Biochemist: How does a nanobody grip a mostly helical surface where tryptophan, valine and leucine sit among charged and polar residues? Covering the greasy groups can mean taking water away from their neighbours. The target is a bacterial DUF4248 domain-containing protein.

Its sequence is: MENSLNQNKVWGWGELALMYFPNISQKSATMQLLKWIRVSDELVGQLEKSGWHPGKKYLTPRQKDYIVGHLGEP

The starting nanobody is: QVQLQESGGGLEQPGGSLRLSCATSGVTFRFPLMGWYRQAPGKQRELVATFILRRNIKYADFVEGRFTISRDNAKNTVYLQMNGLRPEDTAVYYCHALELSPDSFEETDYWGQGTQVTVSS

The two are predicted to dock like this:
Amino acid sequence: MENSLNQNKVWGWGELALMYFPNISQKSATMQLLKWIRVSDELVGQLEKSGWHPGKKYLTPRQKDYIVGHLGEP
Amino acid sequence: QVQLQESGGGLEQPGGSLRLSCATSGVTFRFPLMGWYRQAPGKQRELVATFILRRNIKYADFVEGRFTISRDNAKNTVYLQMNGLRPEDTAVYYCHALELSPDSFEETDYWGQGTQVTVSS
């Protein structure tokens, strides 16, 4: 199971979205990040299996690592 | 104003090989989908191969392991290596990129002008 053993930080969903899309509102950035995630059935599946759904405000380190692994570093 | 330019098409014999290139202008990493479609006369345009985000690749079933998509991010170029060509691969091949607008529900598909691949029968 993928796990971010080197980082225990709880990531804000909006915090991560603004790292990928920094020149727009947080609302727009979170909508854009979700649209990008939904392009990949694999990433959607990994997030859902790990318990993350749209509307949650925080990501576990593992959930953040799934997103970064598919999209690349912000 | 994204521009996609394909090259590398041509005439081949069955079993032959071609390498297609698609150069993009502008910004690296803007496209959650980027890859190749084809359209034969009288048929609908169909997916050949695409990158999905950074890590994943999808190939159409008819590719049957004969084609390989790759990219060089430093050159903003995507390639399609086509081996084991068959007459039914004859088509115009189009580079495709998907852009998602951050400020609306708009999706923009960018297409190149296409490059002809012809495999003799």

Structural biologist: Every structure and outcome here comes from prediction, and none from experiment. Numbering runs sequentially along each chain, with no antibody scheme. Each variant is made from, and compared with, the best nanobody so far, called the parent.

Biochemist: Does predicted binding survive S101D intact?

Structural biologist: No, it weakens, and the parent stays. Ser101 in CDR3 makes a backbone hydrogen bond to target Lys35, whereas the aspartate variant cannot be placed reliably. An acid near a lysine sounds attractive, but the charge may cost more to desolvate than it repays.

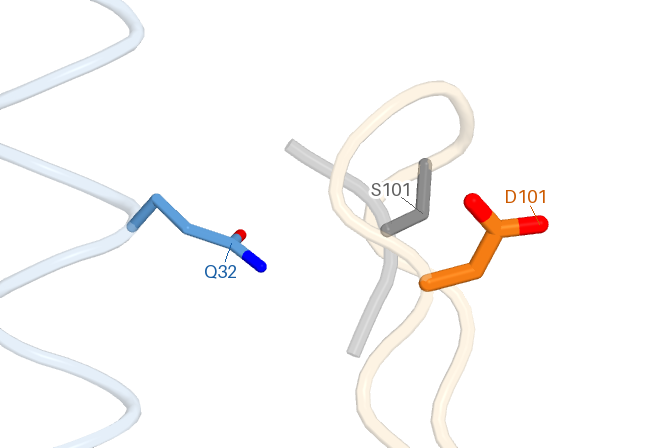
The S101D edit beside target Gln32, with the old side chain gray, the new one orange and the target's residues blue. These views use one predicted model apiece and draw its polar contacts as dashes; the text follows the consensus of the predictions, so the two can differ.

Biochemist: Would D109H count as affinity-maturing in the predictions?

Structural biologist: Yes, predicted affinity rises greatly, and this becomes the parent. Neither aspartate nor histidine at this CDR3 position keeps a steady hold on the target, though binder Leu53 gains contact with target Leu71. The effect may be indirect, through the loop's shape or charge; the contacts do not explain its size.

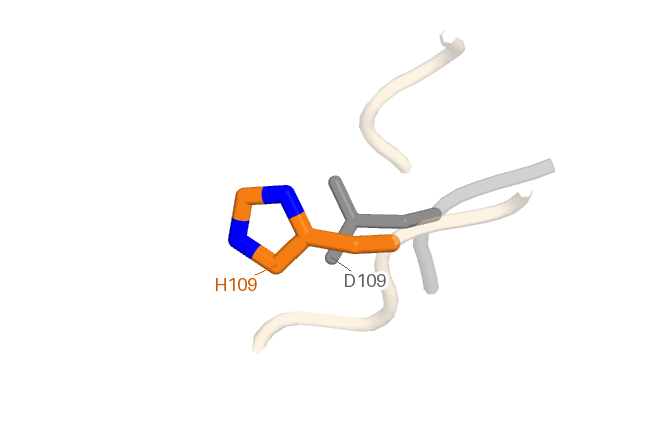
The D109H edit, with no target residue near enough to draw.

Biochemist: Does L53R/L100I improve complementarity at the interface?

Structural biologist: No, modelled binding worsens sharply. In the parent, Leu53 of CDR2 nestles among target Trp36, Val39, Ser40, His70 and Leu71. Leu100 of CDR3 lies against target Lys35 and Trp36, with a backbone hydrogen bond to Gln32. The variant has no dependable placement. Burying arginine's charge or moving a side-chain branch could each be responsible, and this pair cannot separate them.

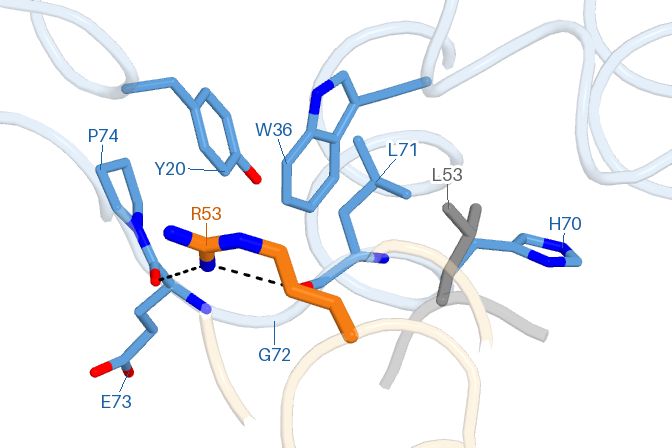
The L53R edit with target Tyr20, Trp36 and His70 through Pro74.

Biochemist: Does modelled binding come through D103G/F105G intact?

Structural biologist: No, it weakens. In CDR3, Asp103 grazes target Ser28 and Phe105 rests on target Met31. The glycines only skim the target, at Ile24, Gln32 and Lys35. Lost packing or a floppier loop could explain it, but neither edit can be singled out.

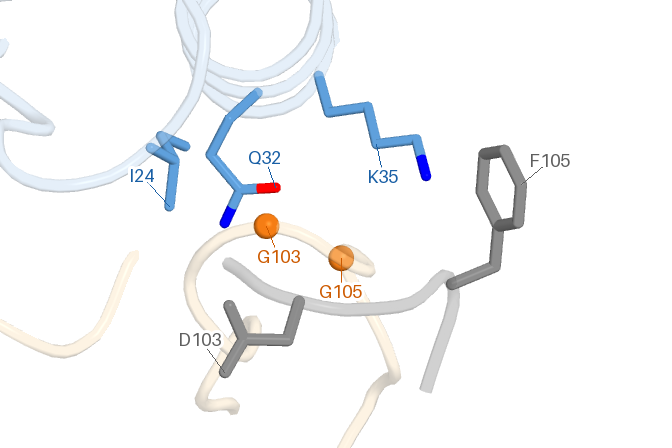
The D103G/F105G edits near target Ile24, Gln32 and Lys35, with the old binder laid onto the new pose.

Biochemist: Would L100E be expected to mature affinity?

Structural biologist: No, it erodes predicted affinity severely, and no trustworthy arrangement emerges. Binder Leu100 covers target Trp36 and Lys35. Glutamate might pair with the lysine's tip, but the indole ring and the lysine's hydrocarbon stem probably prefer a nonpolar neighbour.

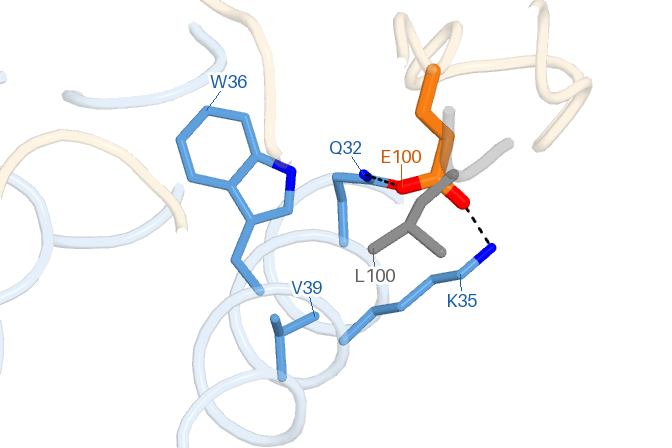
The L100E edit with target Gln32, Lys35, Trp36 and Val39.

Biochemist: Does L33Y improve the fit to the target?

Structural biologist: No, computed binding is far worse. Leu33 in CDR1 presses against target Val39, and with tyrosine the complex becomes uncertain. I infer that a long, rigid ring ending in a hydroxyl fits poorly where two aliphatic side chains meet.

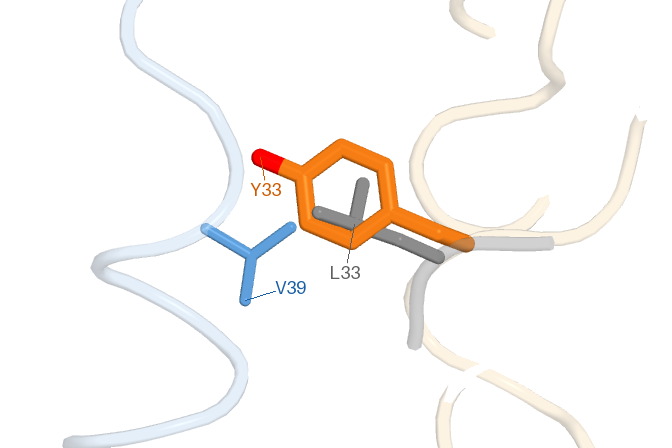
The L33Y edit beside target Val39.

Biochemist: Does predicted binding survive I52E?

Structural biologist: Yes, essentially intact, though the parent stays. Ile52 in CDR2 touches target Val39 and Ser40. Glutamate gives up the valine but stays against Ser40 and hydrogen-bonds to it. Meanwhile binder Arg55 gains contact with target Gly72, and binder Asn56 loses its bond to target Glu42. The gains and losses appear to cancel.

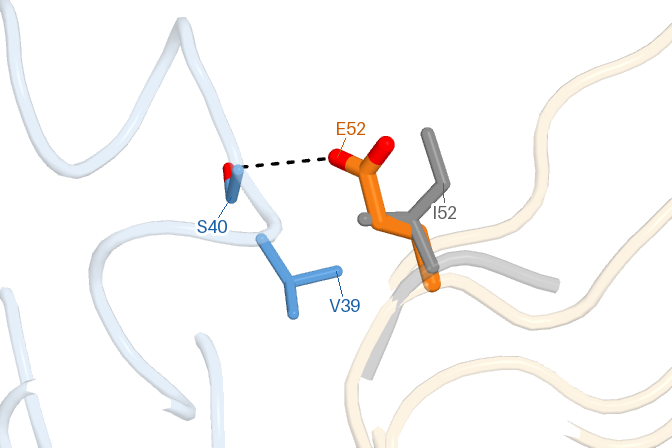
The I52E edit with target Val39 and Ser40.

Biochemist: Would the predictions class L53N as affinity-maturing?

Structural biologist: No, expected affinity falls steeply, and the binder's position is unresolved. Asparagine is close to leucine in size, so crowding is an unlikely cause. More plausibly, its amide is a poor substitute for hydrocarbon against target Trp36, Val39 and Leu71.

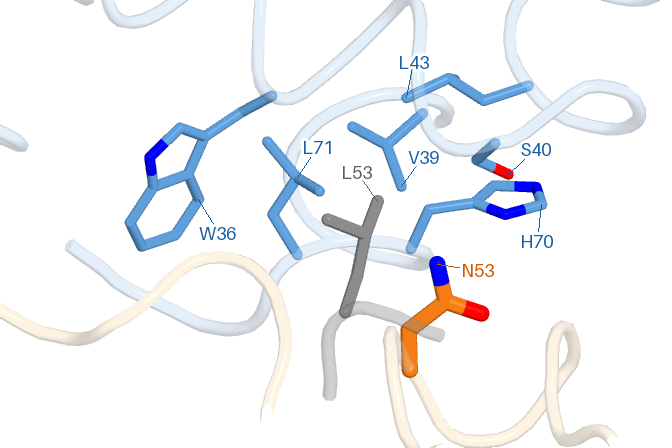
The L53N edit with target Trp36, Val39, Ser40, Leu43, His70 and Leu71.

Biochemist: Does F105H improve complementarity?

Structural biologist: No, predicted binding is about unchanged, so the parent keeps phenylalanine. The binder's ring leans on target Met31, while histidine finds no lasting partner. That contact therefore looks dispensable, which suggests the double glycine variant suffers from something else, perhaps flexibility.

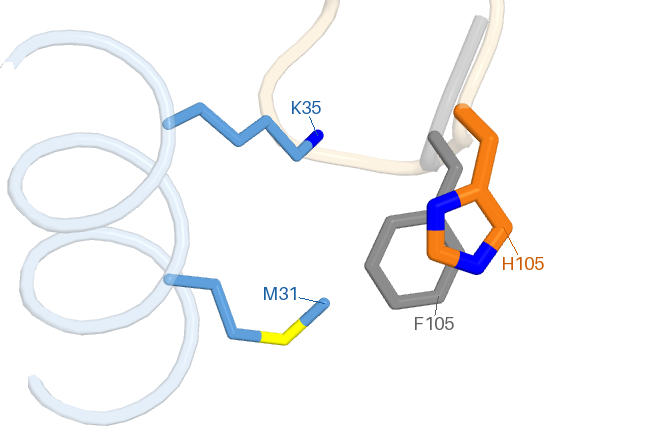
The F105H edit with target Met31 and Lys35.

Biochemist: Does computed binding survive D103E intact?

Structural biologist: Yes, it holds level, and the edit is left behind. Binder Asp103 just brushes target Ser28, and the longer glutamate brushes target Ile24 instead. Keeping the charge while trading one marginal contact for another seems to matter little.

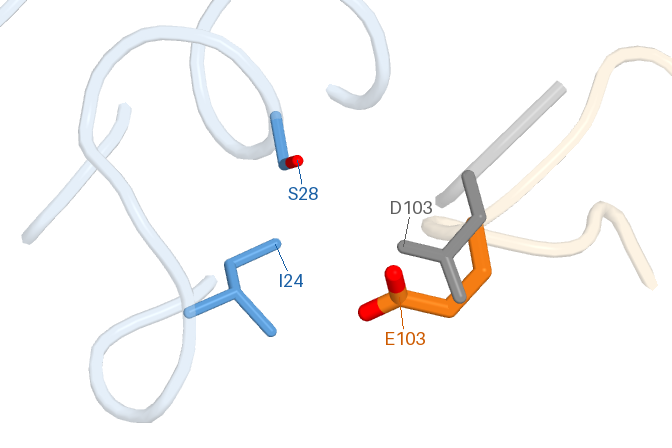
The D103E edit with target Ile24 and Ser28.

Biochemist: Is P32M predicted to mature affinity?

Structural biologist: No, modelled affinity drops heavily. Pro32 in CDR1 sits against target Trp36 and Val39, and the methionine variant yields no reliable complex. Methionine is nonpolar too, so proline's compact shape or its restraint on the backbone probably matters.

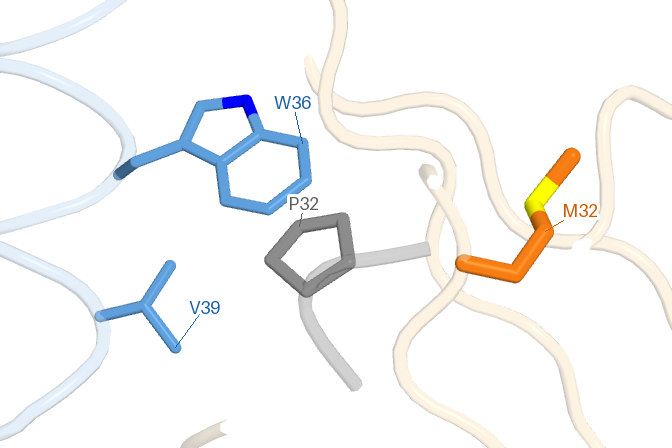
The P32M edit near target Trp36 and Val39, with the variant laid onto the parent's pose.

Biochemist: Does S101P make the interface more complementary?

Structural biologist: Yes, predicted binding improves, and this is the new parent. Proline retains serine's backbone hydrogen bond to target Lys35. Binder Asp103 now hydrogen-bonds to target Ser28, and binder Arg55 settles against target Gly72. Proline may hold CDR3 in a suitable shape, without the charge that aspartate brings here.

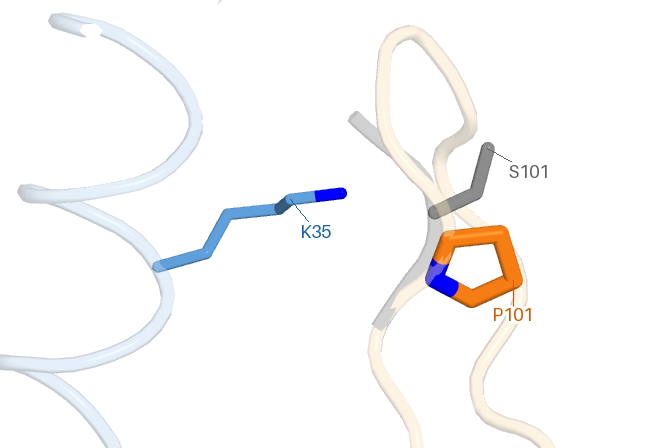
The S101P edit beside target Lys35.

Biochemist: Does modelled binding withstand N56Y?

Structural biologist: Yes, it is about the same, and the parent stands. In this parent, Asn56 of CDR2 hydrogen-bonds to target His70; tyrosine lies against target Glu42 instead. The ring's added surface may compensate for the lost bond, or neither contact may contribute much.

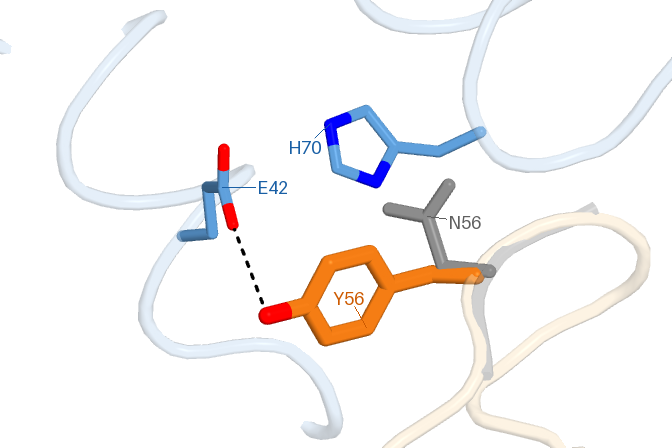
The N56Y edit with target Glu42 and His70.

Biochemist: Would P32F be expected to mature affinity?

Structural biologist: No, it erodes computed affinity badly. Binder Pro32 fits against target Trp36 and Val39, but with phenylalanine the docking is doubtful. Although an aromatic ring could in principle stack on tryptophan, this echoes methionine: greater nonpolar bulk apparently cannot replace proline's geometry.

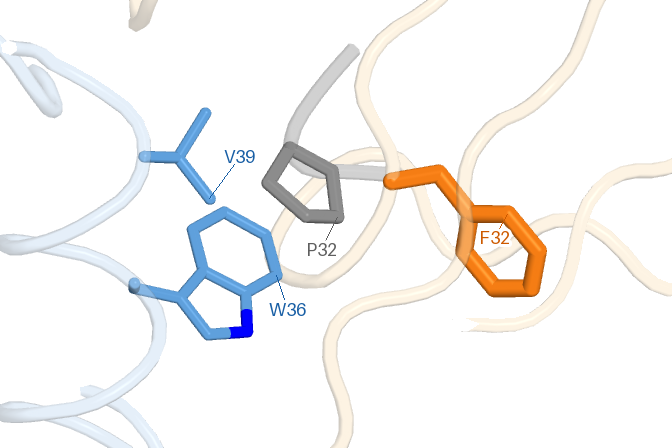
The P32F edit near target Trp36 and Val39, with the variant laid onto the parent's pose.

Biochemist: Does R55N/P102V improve complementarity with the target?

Structural biologist: Yes, modelled binding improves, and both edits enter the parent. In CDR2, Asn55 keeps arginine's main-chain hydrogen bond with the backbone of target His70. It gives up packing against target His70 and Gly72 but adds a hydrogen bond to the backbone of Gly69, a job that suits a short amide. In CDR3, Pro102 touches target Gln32, whereas valine meets the nonpolar target Ile24. Either edit, or both, could supply the gain.

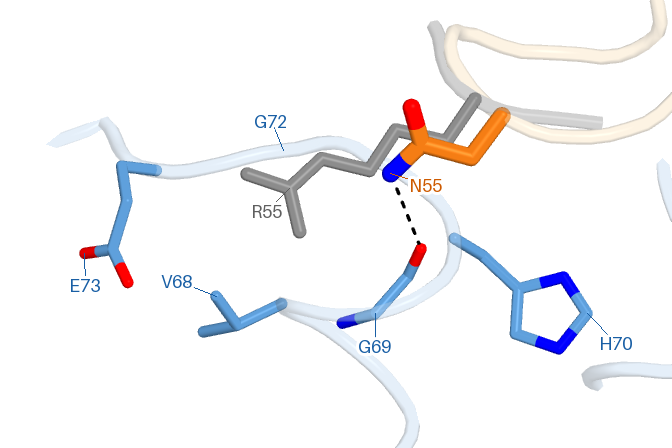
The R55N edit with target Val68, Gly69, His70, Gly72 and Glu73.

Biochemist: Does predicted binding survive L53D intact?

Structural biologist: No, it weakens drastically, leaving no credible placement. Aspartate puts a charge where binder Leu53 meets target Trp36, Val39 and Leu71. Together with asparagine, and less cleanly arginine, it suggests that this patch offers little to repay a polar group for losing its water.

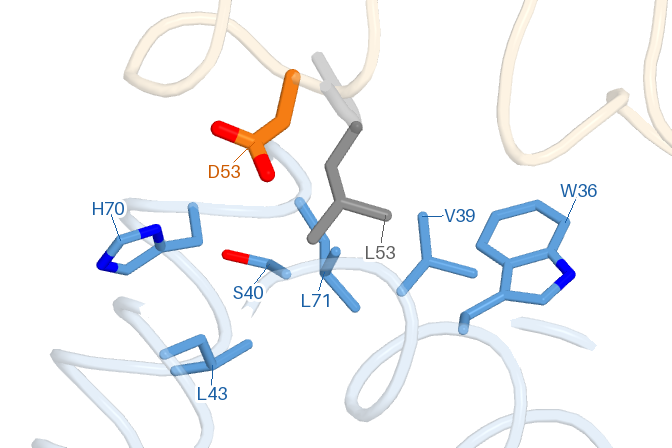
The L53D edit with target Trp36, Val39, Ser40, Leu43, His70 and Leu71.

Biochemist: Would N56S count as affinity-maturing in the predictions?

Structural biologist: No, expected affinity stays flat, and the parent is retained. Serine loses asparagine's hydrogen bond to target His70, making only glancing contact there and at Glu42, while binder Ile52 picks up target Val39. As with tyrosine, that bond seems optional.

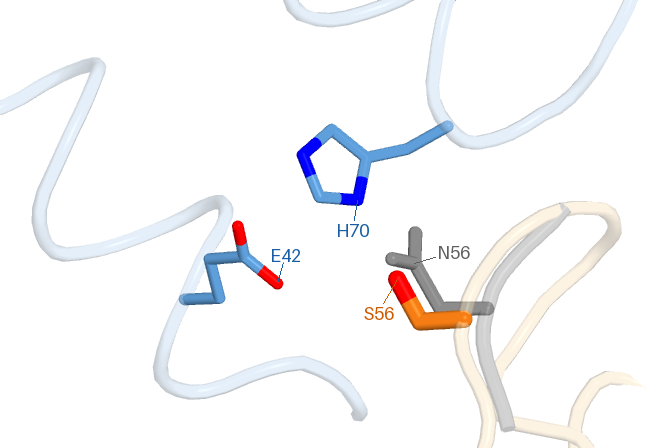
The N56S edit with target Glu42 and His70.

Biochemist: Does P32F improve the fit when made in the current parent?

Structural biologist: No, predicted binding is again far worse. Binder Pro32 still rests on target Trp36 and Val39, and the variant cannot be positioned with any assurance. The edits in CDR2 and CDR3 apparently do nothing to relax the demands on CDR1.

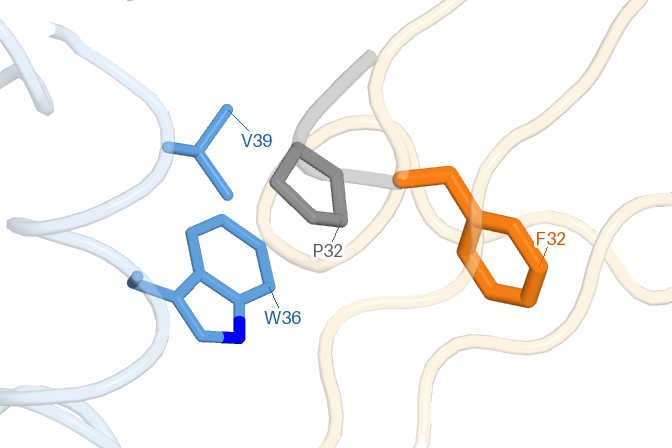
The P32F edit beside target Trp36 and Val39, with the variant overlaid on the current parent's pose.

Biochemist: Which design comes out best overall?

Structural biologist: The one carrying R55N/S101P/P102V/D109H. It is predicted to bind far better than the starting nanobody, and its interface is modelled with confidence.

Its sequence is: QVQLQESGGGLEQPGGSLRLSCATSGVTFRFPLMGWYRQAPGKQRELVATFILRNNIKYADFVEGRFTISRDNAKNTVYLQMNGLRPEDTAVYYCHALELPVDSFEETHYWGQGTQVTVSS

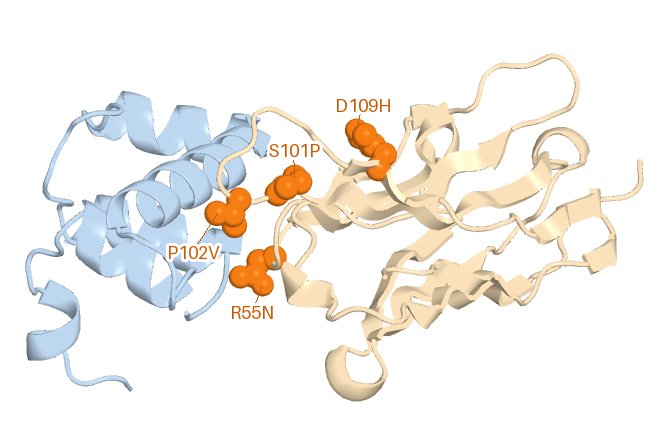
The whole final complex, with the target pale blue, the binder pale orange and the side chains of R55N/S101P/P102V/D109H as orange spheres.

Biochemist: So what does this target want from a binder?

Structural biologist: The predictions favor closely fitting nonpolar side chains around target Trp36 and Val39, supplied by binder Pro32, Leu33, Leu53 and Leu100. Beside that core, they favor hydrogen bonds from binder Arg54 and Asn55 to the target's backbone between Gly69 and Glu73. In CDR3 they favor proline at 101 and histidine over aspartate at 109, the latter for reasons that remain unclear. That loop also bonds to target Ser28 through Asp103 and to target Lys35 through the backbone of Pro101 and Ser104. Binder Val102 covers target Ile24, though it and Asn55 are supported only as a pair.

Binder positions 52, 56, 103 and 105 accept the single replacements tried, without predicted gain. What the predictions disfavor is a polar or charged side chain at 53, an acid at 100 or 101, extra bulk at 32, tyrosine at 33, and glycines at 103 and 105 together.